# Fitting a minibinder to a VOC family protein

How can a small protein cover oily side chains while also satisfying the charged and polar groups beside them? This site on a VOC family protein from Actinomycetes poses that problem, mixing aromatic rings and leucines with carboxylates and an arginine. The binder is a minibinder of 65 residues.

Target sequence: MRLYVPDADAVHRRAVEAGGTSVTKVTHLFFGDRVGRVRDPFGNLYWIQTHIEDVSEEELERRLADPEFVKAMEYVQSADFFPGRER

Starting binder: QKKKVFSDETEKIIVPFLDYFLDLNPDVSSKKTLELARALIKAARTSPTIEEFKEKARELLREFA

Predicted starting complex, target first:
Amino acid sequence: MRLYVPDADAVHRRAVEAGGTSVTKVTHLFFGDRVGRVRDPFGNLYWIQTHIEDVSEEELERRLADPEFVKAMEYVQSADFFPGRER
Amino acid sequence: QKKKVFSDETEKIIVPFLDYFLDLNPDVSSKKTLELARALIKAARTSPTIEEFKEKARELLREFA
Repeated sequence: MRLYVPDADAVHRRAVEAGGTSVTKVTHLFFGDRVGRVRDPFGNLYWIQTHIEDVSEEELERRLADPEFVKAMEYVQSADFFPGRER
Repeated sequence: QKKKVFSDETEKIIVPFLDYFLDLNPDVSSKKTLELARALIKAARTSPTIEEFKEKARELLREFA
């Protein structure tokens, strides 16, 4: 489930404090949103998302080639760690 | 009418499609997501209307899934 909220950092933190589990910490992505994933105590997965900044078309293209933004997107989509994964 | 709409709103137009793609494809690689983002930007840049963009975007979502 995806939640669009005013403050993803606060909502993610409060979900964990209330007994949820952080799947991915809140991360700034190339399109100007901060996005984190949390699992509630019932096992439901939530994408928590807040629009932080407007990003011009030119800047979007630059960020898509920026290794730090590429890594950020990889992280936010990452699976849970499994035994035997390469390091 | 030249300076049509999409140059300053490209992110706002493509992000709902990226979000939807991720929701439907929970195991998709970030490489595919970034490639889709590039394709959506190009579609937004080249489409004369929002309706034409949406048609192209739906095709792209199927293609990258």

All structures and binding outcomes here are predictions, with no experimental measurements behind them.

In each trial, a script picks a pair of swaps and applies them to the best design so far, which is also the basis for comparison. Swaps are discarded unless described as kept. Because they come in pairs, neither can take sole credit or blame. Swapped residues always belong to the binder, and the residues they touch belong to the target.

## Trial 1: Lys12Arg and Leu22Ser

Q: In the first helix, Lys12 forms a salt bridge with target Asp54, and Leu22 rests against Trp47 and Gln77. What happens with arginine and serine, respectively?

A: The modelled interaction gets much weaker, and no reliable bound arrangement emerges. Arginine preserves the charge, so losing leucine's nonpolar bulk seems the likelier cause.

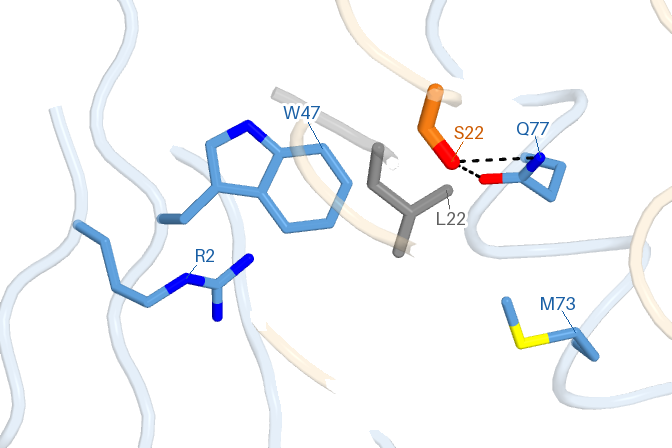
Leu22Ser near target Trp47 and Gln77, with the old side chain gray, the new one orange and target residues blue. Only one of the repeated predictions is pictured each time, with dashes for its possible hydrogen bonds; the text goes by what most predictions agree on, which may be fewer bonds.

## Trial 2: Asp19Ser and Leu34Arg

Q: Asp19 pairs with target Arg2 and hydrogen-bonds to Tyr4 and Gln49. Leu34, in the second helix, nestles among Phe30, Leu64, Val70 and Met73. How do serine and arginine fare?

A: They are predicted to diminish binding sharply, leaving the binder's placement uncertain. Serine cannot form a salt bridge, and burying arginine among oily groups is probably costly.

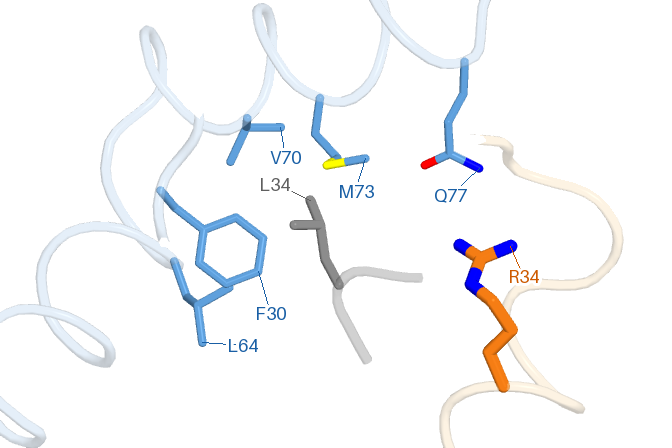
Leu34Arg overlaid on the earlier pose, with target Phe30, Leu64, Val70 and Met73.

## Trial 3: Glu11Asn and Val15Ala

Q: In the first helix, Glu11 hydrogen-bonds to target His51 and the Val55 backbone, close to Asp54, while Val15 touches Phe31. What does shortening both do?

A: The variant outperforms the start in silico, and both swaps are kept. Asn11 hydrogen-bonds to the backbone of target Phe31, Glu53 and Val55, and Ala15 still reaches Phe31. A neutral amide can both donate and accept hydrogen bonds, which plausibly suits this acidic loop better than a carboxylate does.

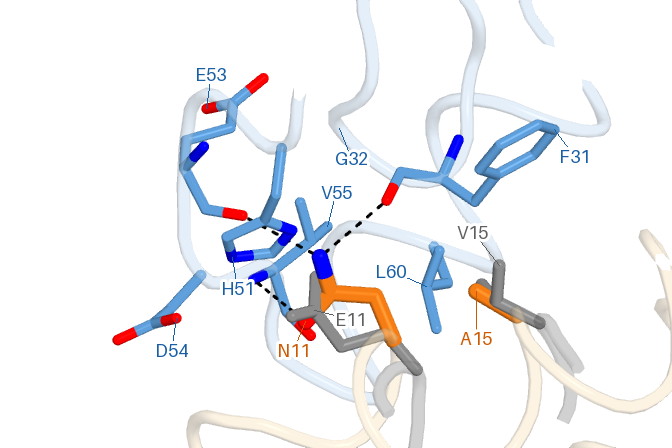
Glu11Asn and Val15Ala with target Phe31, Glu53, Asp54 and Val55.

## Trial 4: Thr10Ser and Ile41Phe

Q: Thr10 and Ile41, on different helices, both lean on target Glu57 and Leu60. How does a smaller serine combine with a larger phenylalanine?

A: This is expected to be a far weaker binder. Phe41 adds contact with target Leu64, but Ser10 loses threonine's packing and binder Asn11 slips off Leu60. The added bulk apparently cannot make up for a looser fit nearby.

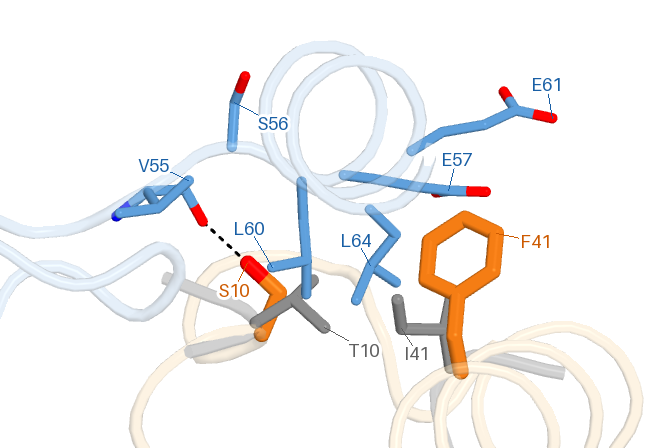
Ile41Phe and Thr10Ser beside target Val55, Glu57, Leu60 and Leu64.

## Trial 5: Glu9Gln and Arg38Tyr

Q: Loop residue Glu9 lies against the similarly charged target Asp54, while Arg38 in the second helix grazes Leu64. What if both become neutral?

A: The pair is predicted to be very harmful, with no dependable docking. Any relief of repulsion seems outweighed, though the contacts do not reveal why.

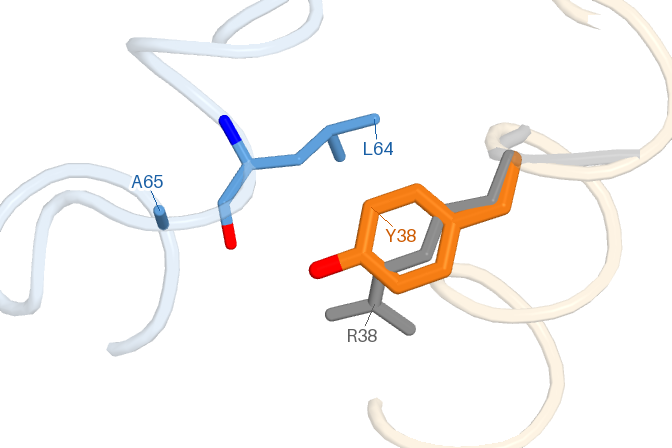
Arg38Tyr superimposed on the earlier pose, near target Leu64 and Ala65.

## Trial 6: Thr10Tyr and Leu34Tyr

Q: Thr10 meets target Glu57 and Leu60, and Leu34 sits in the oily patch around Phe30. How does tyrosine serve at both positions?

A: The design underperforms badly in silico and finds no settled position. These spaces may be too tight for large rings tipped with hydroxyls.

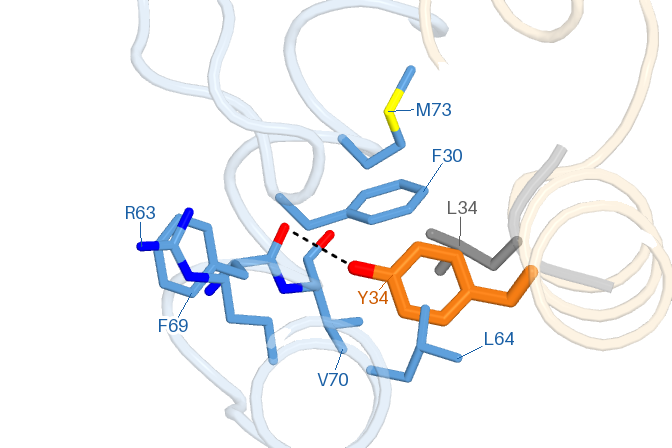
Leu34Tyr among target Phe30, Leu64, Val70 and Met73.

## Trial 7: Leu22Ile and Pro26Asp

Q: Leu22 contacts target Trp47 and Gln77, whereas loop residue Pro26 has no lasting partner. What follows from isoleucine and aspartate?

A: Predicted binding falls steeply, and the complex is poorly defined. Isoleucine branches nearer the backbone and may fit differently, or removing proline may loosen the loop between the helices.

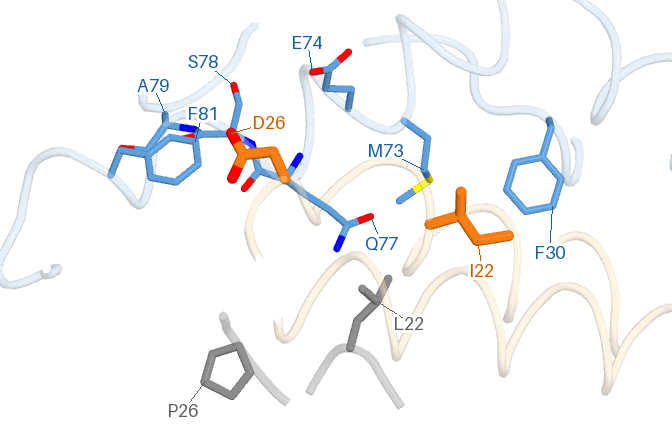
Leu22Ile and Pro26Asp overlaid on the earlier pose, with target Met73, Gln77 and Phe81.

## Trial 8: Asn11Ile and Ser30Arg

Q: Asn11 bonds to the target backbone, and Ser30, in the second helix, abuts Met73 and Glu74. What do isoleucine and arginine bring?

A: The modelled interaction becomes far weaker, without a trustworthy pose. Isoleucine's side chain cannot make the amide's hydrogen bonds, and arginine may crowd the target helix.

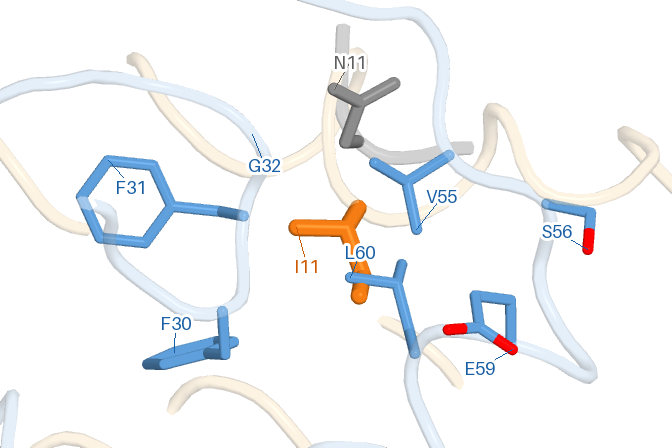
Asn11Ile placed on the earlier pose, beside target Phe31, Val55 and Leu60.

## Trial 9: Asp8Glu and Arg45Ile

Q: Loop residue Asp8 brushes target Asp54, Val55 and Ser56. Arg45, in the second helix, forms salt bridges with Glu57 and Glu61. How do glutamate and isoleucine compare?

A: They are predicted to diminish binding greatly, and no clear complex results. Losing the positive charge facing those target glutamates is a plausible cause.

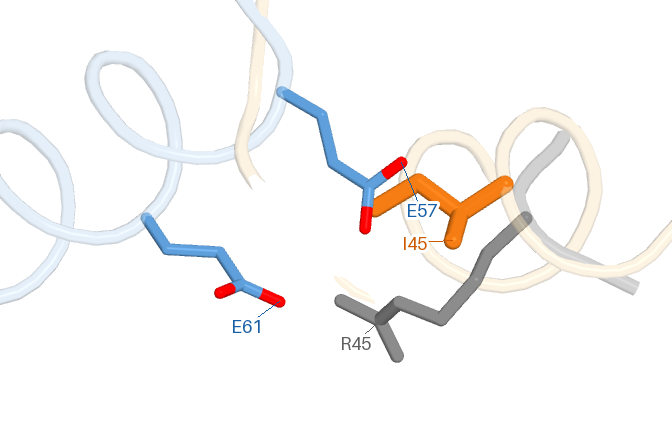
Arg45Ile overlaid on the earlier pose, facing target Glu57 and Glu61.

## Trial 10: Asp27Tyr and Ala37Val

Q: Loop residue Asp27 makes no steady contact, while Ala37 in the second helix touches target Phe30 and Leu64. What does enlarging both do?

A: The variant underperforms by a wide margin in silico. Tyr27 reaches target Phe81 and Val37 retains alanine's partners, but the binder shifts, separating its Leu18 from target Phe30 and its Asp19 from target Gln49. Extra bulk may lever it out of place.

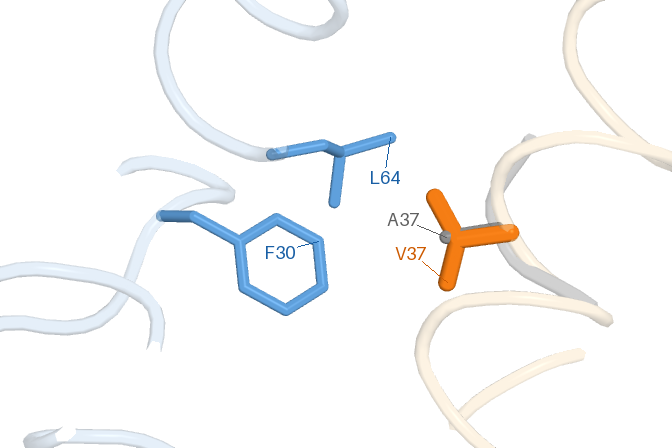
Ala37Val against target Phe30 and Leu64.

## Trial 11: Glu9Arg and Ala37Phe

Q: Glu9 neighbours target Asp54, and Ala37 faces Phe30 and Leu64. What comes of reversing the first one's charge and giving the second a ring?

A: A much weaker binder is expected, with no convincing placement. Arginine ought to suit an acidic neighbour, so crowding at binder position 37 seems likelier, as with valine.

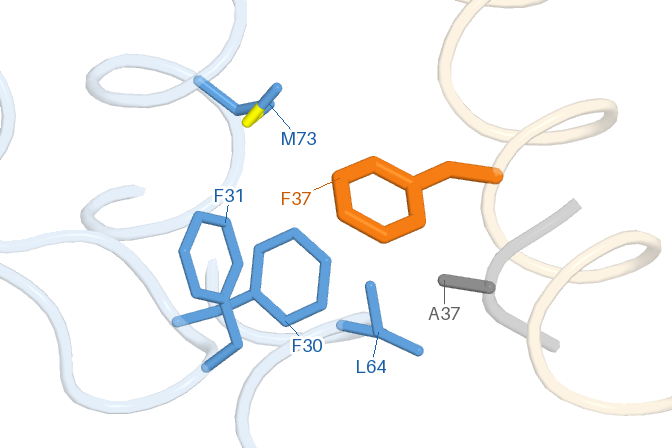
Ala37Phe with target Phe30, Phe31, Leu64 and Met73.

## Trial 12: Val28Asn and Ser30Thr

Q: The loop backbone at Val28 hydrogen-bonds to target Gln77, and Ser30 touches Met73 and Glu74. How do asparagine and threonine perform?

A: The modelled interaction weakens greatly. Thr30 gains a hydrogen bond to target Gln77, but Asn28 lacks the backbone bond and merely skims Ser78. The binder moves and its Lys12 loses the salt bridge, suggesting that local changes disturb distant contacts.

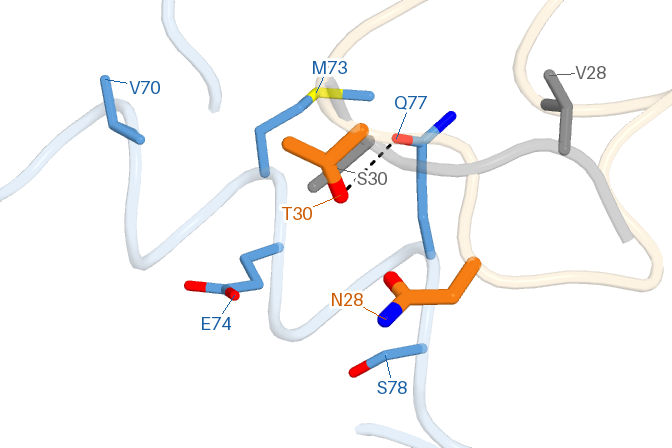
Ser30Thr and Val28Asn near target Met73, Glu74, Gln77 and Ser78.

## Trial 13: Leu22Pro and Arg45Lys

Q: Leu22 lies against target Trp47, and Arg45 pairs with Glu57 and Glu61. What is the effect of proline and lysine?

A: The combination is predicted to be severely harmful, leaving the docking unresolved. Proline probably disrupts the first helix, while lysine keeps the charge but may not match arginine's reach.

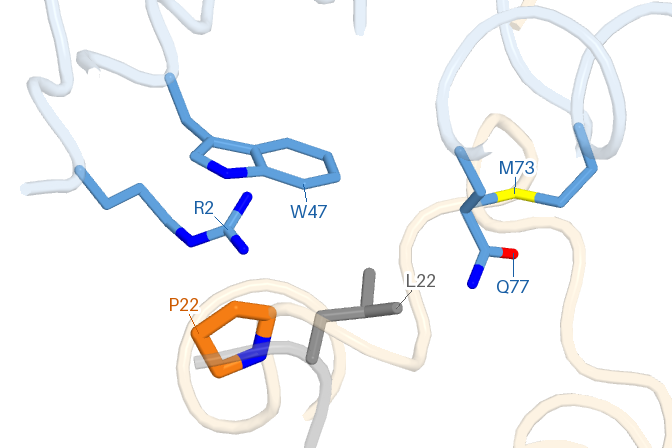
Leu22Pro superimposed on the earlier pose, near target Trp47 and Gln77.

## Trial 14: Phe6His and Asn11Asp

Q: Loop residue Phe6 has no regular partner, while Asn11 bonds to the backbone of target Phe31, Glu53 and Val55. What changes with histidine and aspartate?

A: The design underperforms heavily in silico. His6 makes no steady contact either, and Asp11 keeps only Val55 of those hydrogen-bond partners while placing negative charge by Asp54. Since aspartate resembles asparagine in shape, charge and hydrogen-bond donation probably matter here.

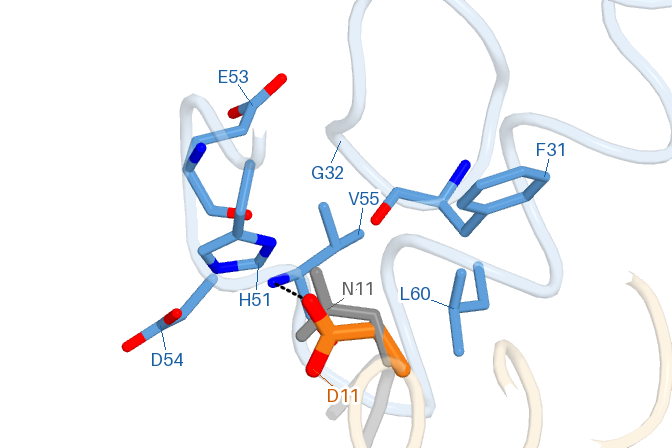
Asn11Asp beside target Phe31, Glu53, Asp54 and Val55.

## Trial 15: Ser7Asn and Arg45Tyr

Q: Loop residue Ser7 lightly touches target Ser56 and Glu57, and Arg45 bridges Glu57 and Glu61. Where do asparagine and tyrosine lead?

A: Computed binding is far weaker, and the binder cannot be placed reliably. Tyrosine, like isoleucine and lysine, may fail to reproduce arginine's pairing with the glutamates.

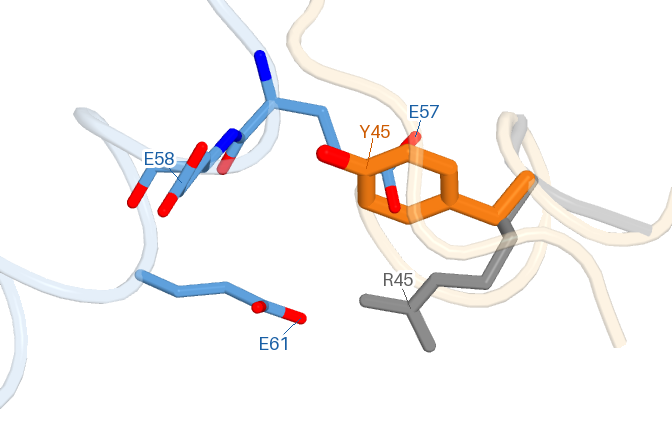
Arg45Tyr laid over the earlier pose, with target Glu57, Glu58 and Glu61.

## Trial 16: Lys4Glu and Thr33Phe

Q: Loop residue Lys4 just reaches target Glu57. Thr33, in the second helix, touches Met73 and hydrogen-bonds to Gln77. What about glutamate and phenylalanine?

A: These swaps are predicted to diminish binding severely, and no credible pose appears. Phenylalanine removes a bonding hydroxyl, and glutamate may be repelled by the acidic surface.

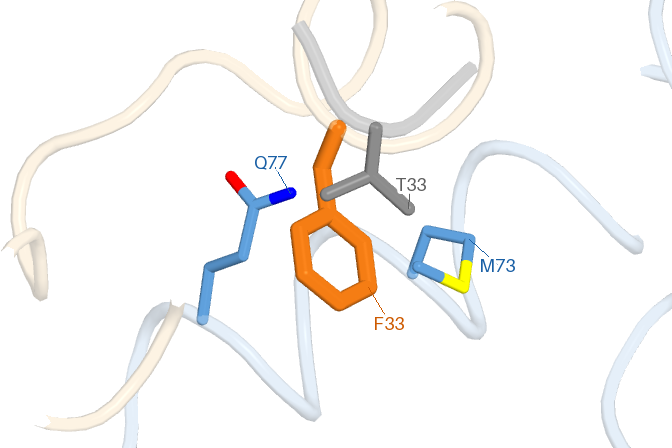
Thr33Phe next to target Met73 and Gln77.

## Trial 17: Asp8Phe and Val28Tyr

Q: Asp8 skirts the target loop around Val55, and Val28 bonds through its backbone to Gln77. How do aromatic rings fare in these binder loops?

A: The variant is expected to bind much more weakly, with its orientation uncertain. The old contacts offer little explanation, although the rings might reshape the loops.

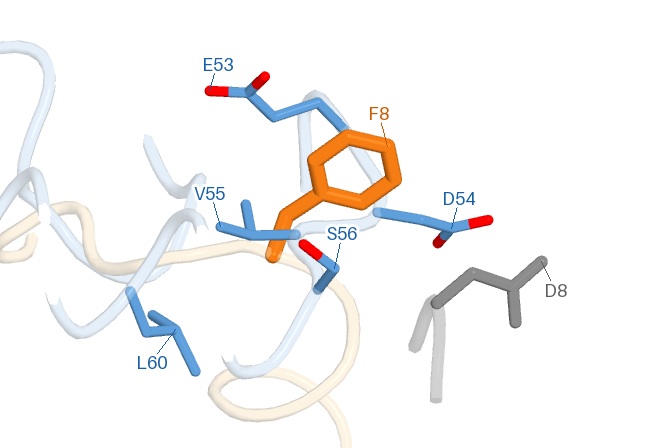
Asp8Phe overlaid on the earlier pose, near target Asp54, Val55 and Ser56.

## Trial 18: Asp8Arg and Glu9Pro

Q: Asp8 makes only glancing contact with target Asp54, Val55 and Ser56, while Glu9 rests on Asp54. What do arginine and proline do here?

A: Together they are predicted to boost binding, and both are kept. Arg8 has no steady partner, and Pro9 still touches target Asp54. Less negative charge may ease repulsion, and proline may steady the entry to the first helix. Removing Glu9's charge did not rescue the pairs in trials 5 and 11, so that alone is no guarantee.

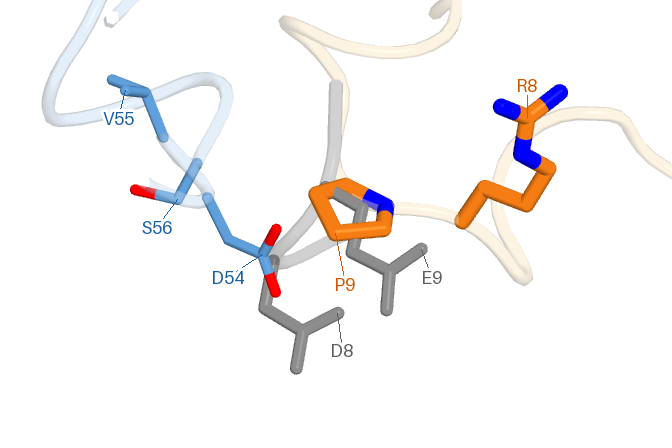
Glu9Pro and Asp8Arg beside target Asp54, Val55 and Ser56.

## Trial 19: Asp19Asn and Ser30Gly

Q: Asp19 pairs with target Arg2 but also lies near the negative Asp33, and Ser30 contacts Met73 and Glu74. How do asparagine and glycine compare?

A: The modelled interaction gets weaker, though less drastically than in the other setbacks. Asn19 retains hydrogen bonds to target Tyr4 and Gln49 but loses the salt bridge, and Gly30 hardly reaches the target. Those losses probably outweigh the reduced repulsion.

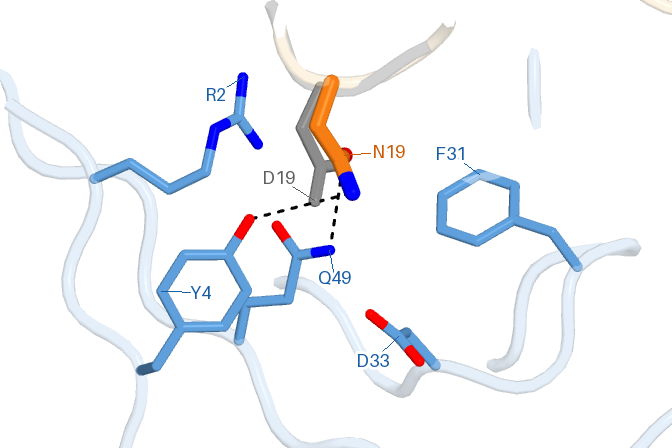
Asp19Asn with target Arg2, Tyr4, Asp33 and Gln49.

## The resulting design

The best design overall comes from trial 18. It carries Asp8Arg, Glu9Pro, Glu11Asn and Val15Ala, has a confidently modelled interface, and is expected to be a stronger binder than the start.

Final binder: QKKKVFSRPTNKIIAPFLDYFLDLNPDVSSKKTLELARALIKAARTSPTIEEFKEKARELLREFA

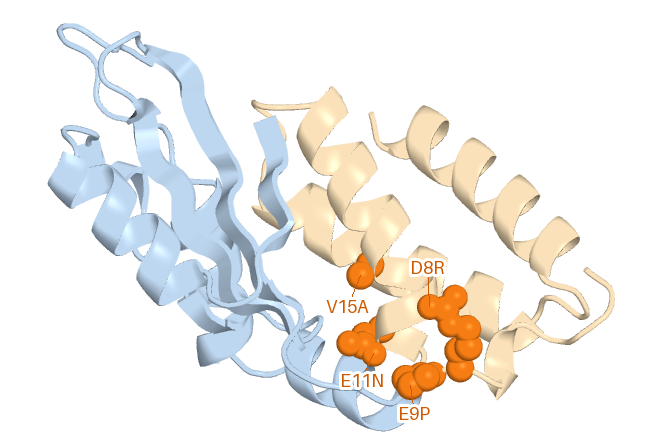
The whole final complex, with the target pale blue, the binder pale orange and side chains that differ from the start as orange spheres.

## What this target wants from a binder

Along the target's acidic stretch, the predictions favor a neutral amide at binder position 11, bonding to the backbone of Phe31, Glu53 and Val55. Binder Lys12 and Arg45 supply salt bridges, Thr10 and Ile41 cover target Leu60, and the loop before the first helix does best with Arg8 and Pro9 together.

On the nonpolar surface, they favor fit over bulk: binder Leu18 against target Phe30 and Phe31, Leu22 against Trp47, and Leu34 with a small Ala37 against Phe30 and Leu64. Nearby, binder Ser30 fits against target Met73 and Glu74, while binder Thr33 and the Val28 backbone hydrogen-bond to target Gln77. Charge preferences are local, since target Arg2 pairs with the acidic binder residues Asp19 and Asp23.

With the caution that every swap is tested alongside another, the predictions argue against acids facing target Asp54, larger residues at binder positions 30, 33, 34 and 37, proline at position 22, and giving up established salt bridges.